# Mutating an antibody Fv against a Streptomyces A/B barrel protein

The target is a stress-response A/B barrel domain-containing protein from Streptomyces.

Target sequence: MIRHTVLFRFRPEVDWSDARARAAEAATAGHPDHIEEILGWEFGRNMTERPVAYDFALIGTFADRGAVDRYLVHPDHVRGVELWKEIATWVVADFAVA

Starting Fv, numbered sequentially along each chain: VH: QVQLVQSGAEVKKPGSSVKVSCKASGGTISKSFVSWVRQAPGQGLEWMGWIVMIYDVANYAQKFQGRVIITADESSNTAYMELNSLKSEDTAVYYCAKQEMTELDQFDQYTGNGLDIWGQGTMVTVSS VL: DIVLTQTPLSLPVSLGDQASISCRSSQSFVYSDGDTDLHWYLQKPGQSPKLLIYKVSNRASGVPDRFSGSGSGTDFTLKISRVEAEDLGVYFCSQTKGLLTTTFGAGTKLELK

Backbone model:
Amino acid sequence: MIRHTVLFRFRPEVDWSDARARAAEAATAGHPDHIEEILGWEFGRNMTERPVAYDFALIGTFADRGAVDRYLVHPDHVRGVELWKEIATWVVADFAVA
Amino acid sequence: QVQLVQSGAEVKKPGSSVKVSCKASGGTISKSFVSWVRQAPGQGLEWMGWIVMIYDVANYAQKFQGRVIITADESSNTAYMELNSLKSEDTAVYYCAKQEMTELDQFDQYTGNGLDIWGQGTMVTVSS
Amino acid sequence: DIVLTQTPLSLPVSLGDQASISCRSSQSFVYSDGDTDLHWYLQKPGQSPKLLIYKVSNRASGVPDRFSGSGSGTDFTLKISRVEAEDLGVYFCSQTKGLLTTTFGAGTKLELK
Repeated sequence: MIRHTVLFRFRPEVDWSDARARAAEAATAGHPDHIEEILGWEFGRNMTERPVAYDFALIGTFADRGAVDRYLVHPDHVRGVELWKEIATWVVADFAVA
Repeated sequence: QVQLVQSGAEVKKPGSSVKVSCKASGGTISKSFVSWVRQAPGQGLEWMGWIVMIYDVANYAQKFQGRVIITADESSNTAYMELNSLKSEDTAVYYCAKQEMTELDQFDQYTGNGLDIWGQGTMVTVSS
Repeated sequence: DIVLTQTPLSLPVSLGDQASISCRSSQSFVYSDGDTDLHWYLQKPGQSPKLLIYKVSNRASGVPDRFSGSGSGTDFTLKISRVEAEDLGVYFCSQTKGLLTTTFGAGTKLELK
């Protein structure tokens, strides 16, 4: 199993009052309805005020690397990426779990 | 050198379906985005959708969603486009074209270097 | 959806002229500055389109140095420094928002006066 972990940081002048941020969040929340490869899906807005904190976190669970690769090219995921890249940057860590 | 060879011209009646093939030779297209693009007589280019053969994932232009089916057979190195419920305005030359999957960018997305290899085109005429 | 507006739609030239073709996108890519997926194609009469320029300014394999692309944001330009007979045909720009949607401009016909 693979744990796909993503941390998003808003671009300057963007916060959760921006309608684009809410649209990107909604797109991410909707991915499991369209992408069968997603076995687990957890996400949320940052709730702490710390200089190192990012604005939004996502944790996905996939069967294997092939499942992650299919997810990356899936049209629903690509739509989500297009919304997020207008308002944020992010970092990724994918790690194996039992 | 990869080459894309398409099936021959077709004449169809309104309400029928057409399935156009696109066979690659001189290399595999399994790790490519294969797009279908049509051109009505005297008109510009209209993108219909793509398939990533190795992952069997297709994406469609909204205009064609529900009428077009793009498939592939990796073992024969061939992509297919099927257009259903044909109308006279579907009369066009249908092209397949490919681009290589590049390395993932900073957004974990494949970017393409454009459609670098095109098939010869398949004329589909829809008439009574 | 992205709309690409090409100008002019017809460009009459003499051989040896400079030519300049504009492509304007309906959407800005200010925050997509990693890659701008704007490409240029030439379709000669009776032929399939051929890629000329990819990602704004990169010449495809075998494309002569007389072709150059430039631009940013919403405004993009294809230039031909000295038009040759083999350059005649219809030029299309295209743009992709990710790999989700591809749009073509209406085309610019480069033709002899």

All structures and effects on binding here are a prediction model's estimates, presumably reasonable but never measured.

## VH F107M and VL Y31R

What happens when two aromatic residues, in CDR-H3 and CDR-L1, become methionine and arginine?

Result: Predicted binding is far weaker, so the starting Fv remains the working design. VH F107 rests against target K85 and W90, while VL Y31 touches target R11 and E86 and hydrogen-bonds to R11 through its backbone. The mutant cannot be placed reliably. Flexible chains may replace flat rings poorly, and arginine may repel target R11, but neither mutation can be singled out.

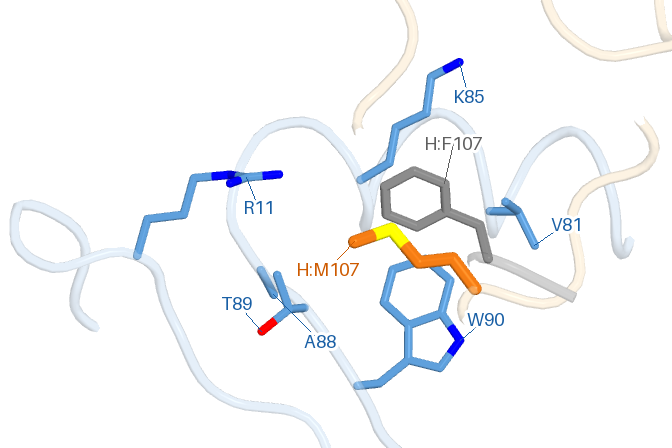
VH F107M near target K85 and W90, with the old side chain gray, the new one orange and target residues blue. Dashes in these pictures mark polar contacts in a single prediction; the text goes by what most predictions agree on, which may be fewer bonds.

## VH L104I

Does moving a side-chain branch in CDR-H3 matter?

Result: The mutant underperforms in silico and is dropped. Leucine grazes target L72, whereas isoleucine makes no lasting contact. Elsewhere, VH D108 trades target L72 for V92, VL L100 leaves target P75, and new hydrogen bonds appear. Branching nearer the backbone may shift the loop, though these mixed changes give no clear explanation.

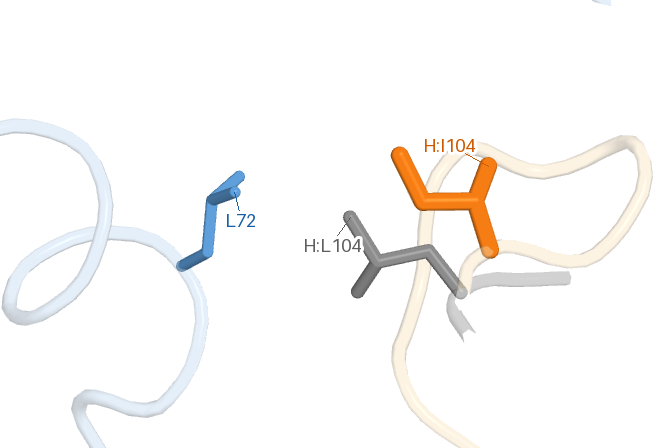
VH L104I beside target L72.

## VH A58G and VL Y31N

How do smaller residues fare at these CDR-H2 and CDR-L1 positions?

Result: The pair is predicted to be deleterious and is not kept. VH position 58 brushes target P75 either way. VL N31 gives up the tyrosine's contacts with target R11 and E86 and only just reaches K85. That loss seems the likelier cause, although glycine could also loosen CDR-H2.

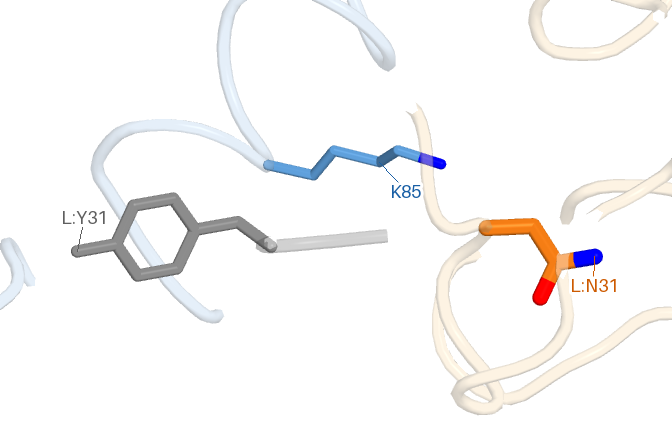
VL Y31N near target K85, with the old binder superimposed on the new pose.

## VH D108Y

What follows when a CDR-H3 aspartate becomes tyrosine?

Result: The mutant outperforms the starting Fv in silico and becomes the working design. Aspartate meets only target L72. Tyrosine keeps that contact, extends to target strand residues H4, V92 and D94, and hydrogen-bonds to D94. Its ring probably covers the nonpolar leucine and valine, while its hydroxyl suits an acid that aspartate would repel. Hydrogen bonds also form from VH Y55 and VH Y110 to target D69, and from the VH F107 backbone to target W90.

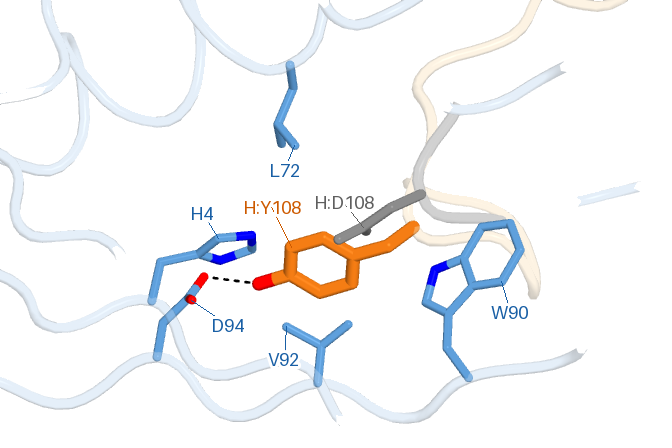
VH D108Y among target H4, L72, V92 and D94.

## VH Y55F/Y110Q

What if a CDR-H2 tyrosine becomes phenylalanine and a CDR-H3 tyrosine becomes glutamine?

Result: This is predicted to be very harmful, and the working design stands. Both tyrosines hydrogen-bond to target D69 and lie against V73; VH Y55 also meets target R70, and VH Y110 target L72. No dependable pose emerges for the mutant. Removing one hydroxyl and the other ring plausibly undoes the hold on this helix, in unknown shares.

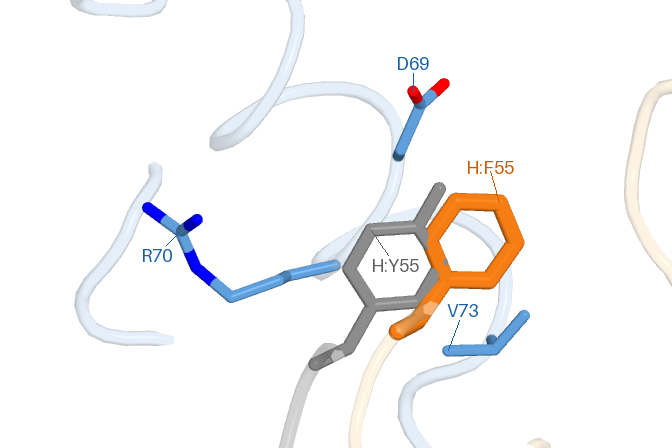
VH Y55F beside target D69, R70 and V73.

## VH Y108G/N113K

How does CDR-H3 respond to a glycine and a lysine?

Result: Predicted binding is much weaker, and the pair is discarded. The mutant's placement is uncertain. Glycine has no side chain to cover target H4, L72, V92 and D94 as VH Y108 does. VH N113 has no regular target partner, so the missing ring is the stronger suspect, though the added charge may contribute.

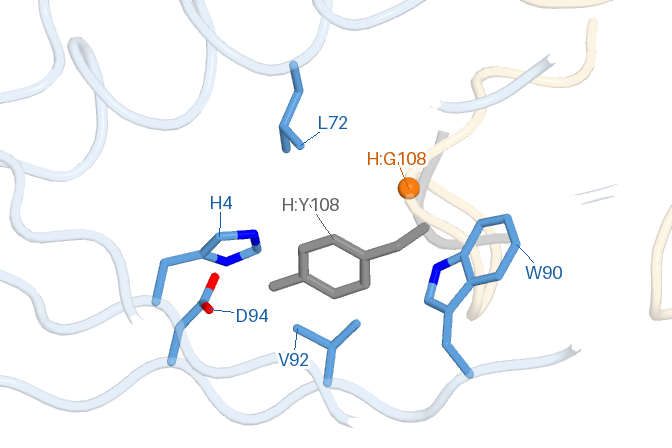
VH Y108G with target H4, L72, V92 and D94.

## VL L99F/L100Y

What do aromatic rings do in place of two CDR-L3 leucines?

Result: The mutant underperforms in silico, so the leucines stay. Both touch target V78, and VL L100 also lies along target R79 and E82. The rings instead meet target V73 and V78, with VL Y100 hydrogen-bonding to the backbone of target L72. These gains apparently fail to repay the loss of target R79 and E82.

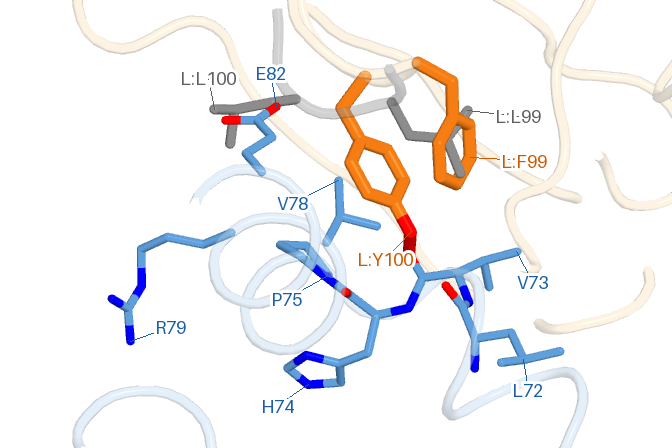
VL L99F/L100Y near target L72, V73, V78, R79 and E82.

## VH F107I/Y110L

What happens when two CDR-H3 rings become branched aliphatic side chains?

Result: The change is predicted to be strongly deleterious and is set aside. In the working design, VH F107 lies against target K85 and W90, and VH Y110 against target D69, L72 and V73. The mutant has no trustworthy pose. Hydrophobicity alone seems insufficient at one or both sites: neither replacement has a flat face, and leucine's side chain cannot hydrogen-bond to target D69.

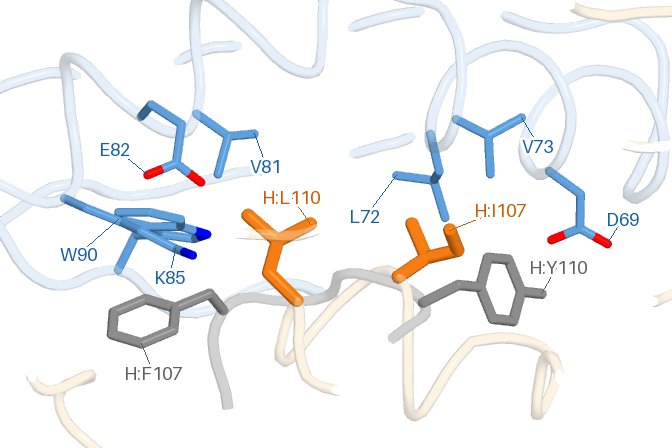
VH F107I/Y110L overlaid on the earlier design's pose, near target D69, V73, K85 and W90.

## VH Y110D and VL Y31S

How do short polar residues compare with tyrosines in CDR-H3 and CDR-L1?

Result: They underperform by a wide margin in silico, and both tyrosines are retained. VH Y110 hydrogen-bonds to target D69, and VL Y31 now leans on target K85; the mutant cannot be positioned with confidence. Aspartate would bring a negative charge near target D69, which may compound the loss of both rings.

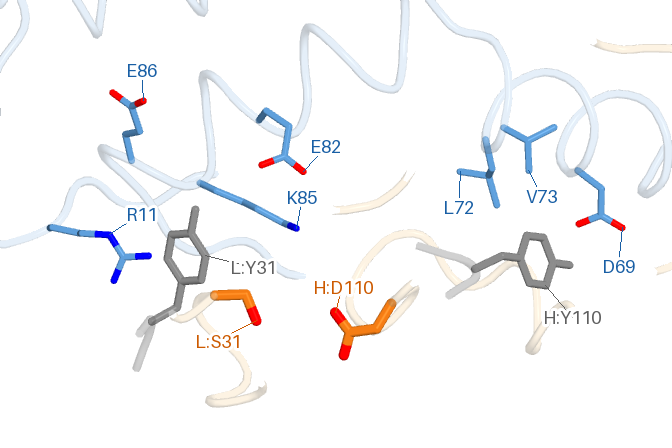
VH Y110D and VL Y31S overlaid on the earlier design's pose, near target R11, D69, V73 and K85.

## VL L99Y/L100F

What if the CDR-L3 leucines become tyrosine and phenylalanine, in that order?

Result: Predicted binding is weaker, leaving the working design unchanged. VL Y99 only skims target V78, while VL F100 keeps V78 but loses target R79 and E82. Both aromatic pairs thus forfeit the same contacts, suggesting that leucines fit this stretch of helix better.

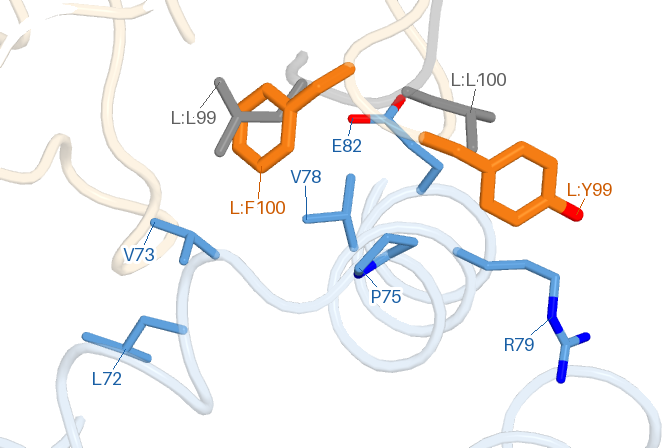
VL L99Y/L100F near target V78, R79 and E82.

## VH M53P/Q99E

What comes of a proline in CDR-H2 and a glutamate in CDR-H3?

Result: The pair is predicted to be beneficial and joins the working design. Neither position touches the target consistently, before or after, so contacts do not explain the gain. Proline might steady its loop, but the credit cannot be assigned to either mutation.

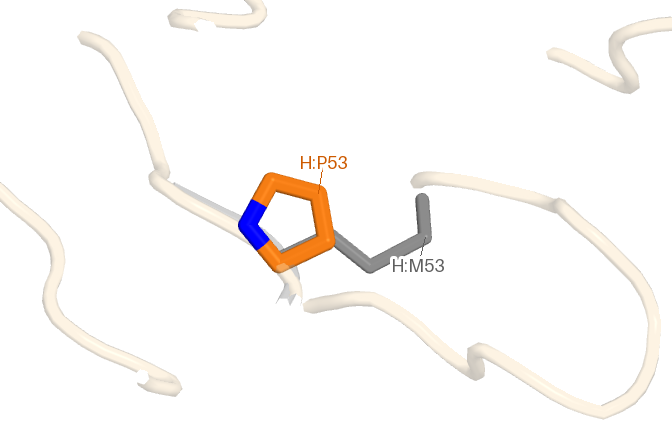
VH M53P, with no target residue near enough to draw.

## VL D33E/T96A

What is the effect of a longer acid in CDR-L1 and an alanine in CDR-L3?

Result: Predicted binding is stronger, and both mutations are carried forward. VL E33 preserves the aspartate's salt bridge with target R11 and adds contact with target T89, perhaps thanks to its extra methylene. VL position 96 has no stable target contact in either form, though an indirect contribution remains possible. Meanwhile, VH W50 replaces VH Y110 against target V73, and VH Q109 loses a hydrogen bond to target K85.

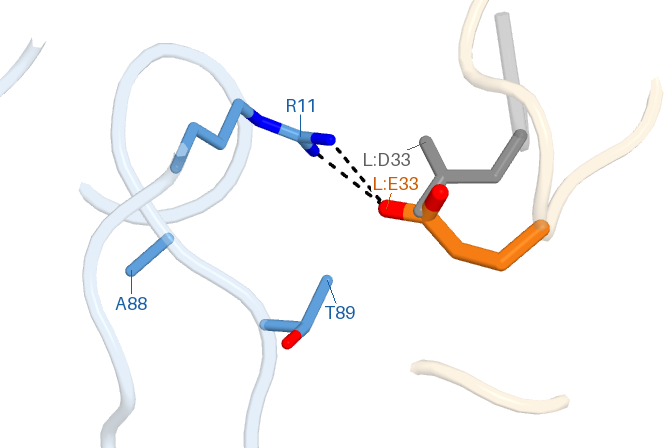
VL D33E beside target R11, A88 and T89.

## VH E103D

Does shortening an acid in CDR-H3 make a difference?

Result: The mutation is predicted to be neutral and is not adopted. Neither residue engages the target steadily. With the charge preserved and no partner to reach, the difference in length probably matters little.

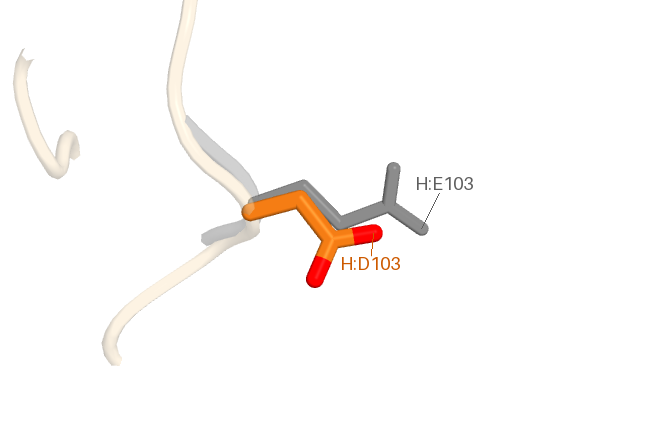
VH E103D, with no target residue close enough to show.

## VH A58S/Q106R

How do a serine in CDR-H2 and an arginine in CDR-H3 fare?

Result: Predicted binding is about the same, so the working design stays. VH S58 grazes target P75 just as alanine does. VH R106 loses the glutamine's faint contact with target W90, and VL L99 picks up target V73. Both mutated sites seem peripheral enough to tolerate these changes.

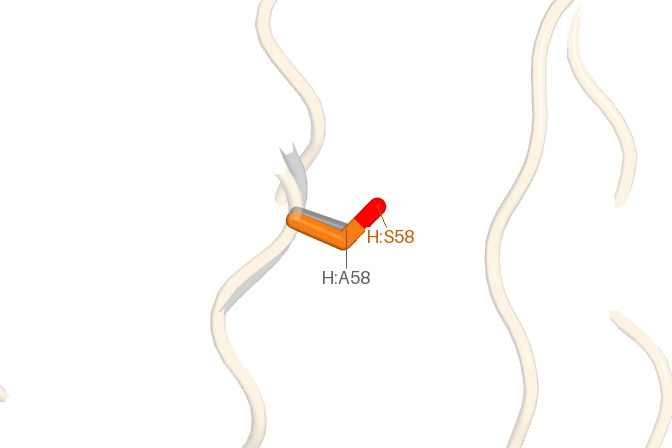
VH A58S, with no target residue within drawing distance.

## VH Y110R

What happens when this CDR-H3 tyrosine alone becomes arginine?

Result: The mutation is predicted to be harmful and is rejected. Tyrosine touches and hydrogen-bonds to target D69. Arginine could in principle form a salt bridge there, yet it finds no lasting contact. The rigid ring probably positions a donor better than a flexible chain does, even one of complementary charge.

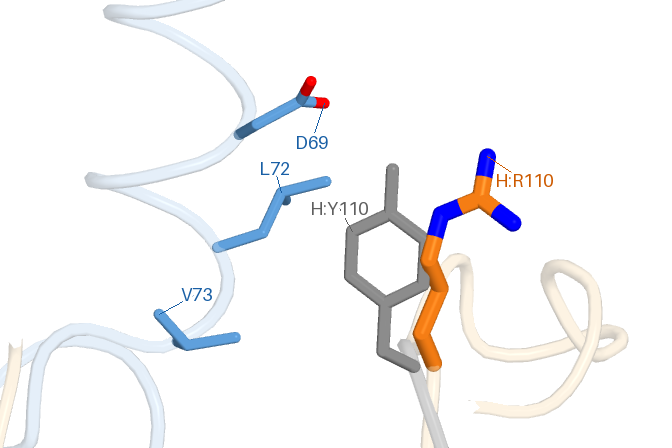
VH Y110R near target D69, L72 and V73.

## VH Y108T

How does threonine compare with tyrosine at this CDR-H3 position?

Result: It underperforms severely in silico, and tyrosine is kept. The contacts with target H4, L72, V92 and D94 vanish, including the hydrogen bond, leaving a slight touch on target W90. VH Q109 also leaves target V81. Threonine has a hydroxyl but, like aspartate and glycine, presumably lacks the reach to span this patch.

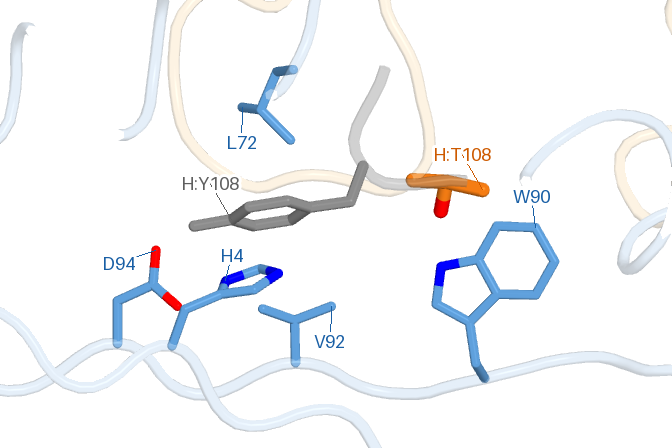
VH Y108T among target H4, L72, W90, V92 and D94.

## VH Y55G and VL G98P

What follows from a glycine in CDR-H2 and a proline in CDR-L3?

Result: Predicted binding is far weaker, and neither mutation is kept. VH G55 loses target D69 and scarcely reaches R70 and V73. VL P98 exchanges glycine's light contacts with target E82 and K85 for one with V78, while neighbouring VL K97 leaves target E82. The missing tyrosine, a constrained CDR-L3 backbone, or both could be responsible.

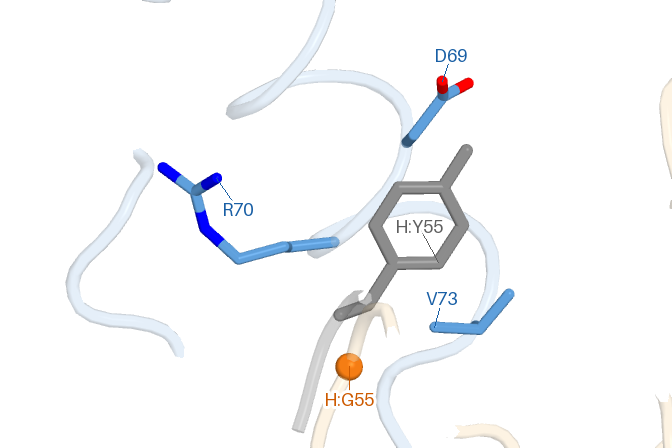
VH Y55G beside target D69, R70 and V73.

## VH M53P/Q99E/D108Y and VL D33E/T96A

The best design overall carries these five mutations. It far outperforms the starting Fv in silico, and its interface is predicted with confidence.

Final sequence: VH: QVQLVQSGAEVKKPGSSVKVSCKASGGTISKSFVSWVRQAPGQGLEWMGWIVPIYDVANYAQKFQGRVIITADESSNTAYMELNSLKSEDTAVYYCAKEEMTELDQFYQYTGNGLDIWGQGTMVTVSS VL: DIVLTQTPLSLPVSLGDQASISCRSSQSFVYSEGDTDLHWYLQKPGQSPKLLIYKVSNRASGVPDRFSGSGSGTDFTLKISRVEAEDLGVYFCSQAKGLLTTTFGAGTKLELK

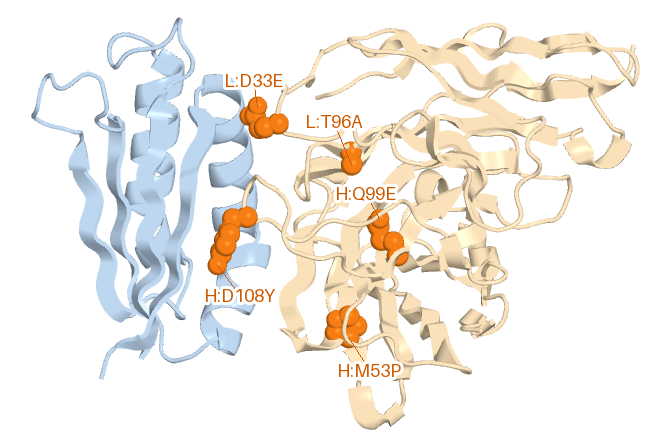
The final complex, with the target pale blue, the binder pale orange and side chains that differ from the start as orange spheres.

## What this target wants from a binder

The predictions most clearly favor tyrosine at VH 108, covering target H4, L72 and V92 and hydrogen-bonding to D94. They also favor tyrosine at VH 110 as a partner for target D69. VH Y55 on the same helix, VH F107 against target K85 and W90, and VL Y31 near target R11 and K85 look worth preserving, though their evidence comes only from paired mutations.

Leucines are preferred at VL 99 and 100, along target V78, R79 and E82. Glutamate at VL 33, facing target R11 and T89, is favored together with VL A96, as is the pair VH P53/E99, which makes no steady target contact.

The predictions argue against small residues at VH 108, aromatic pairs at VL 99 and 100, isoleucine at VH 104, and replacing VH Y110 with a charged residue, even one opposite in charge to target D69.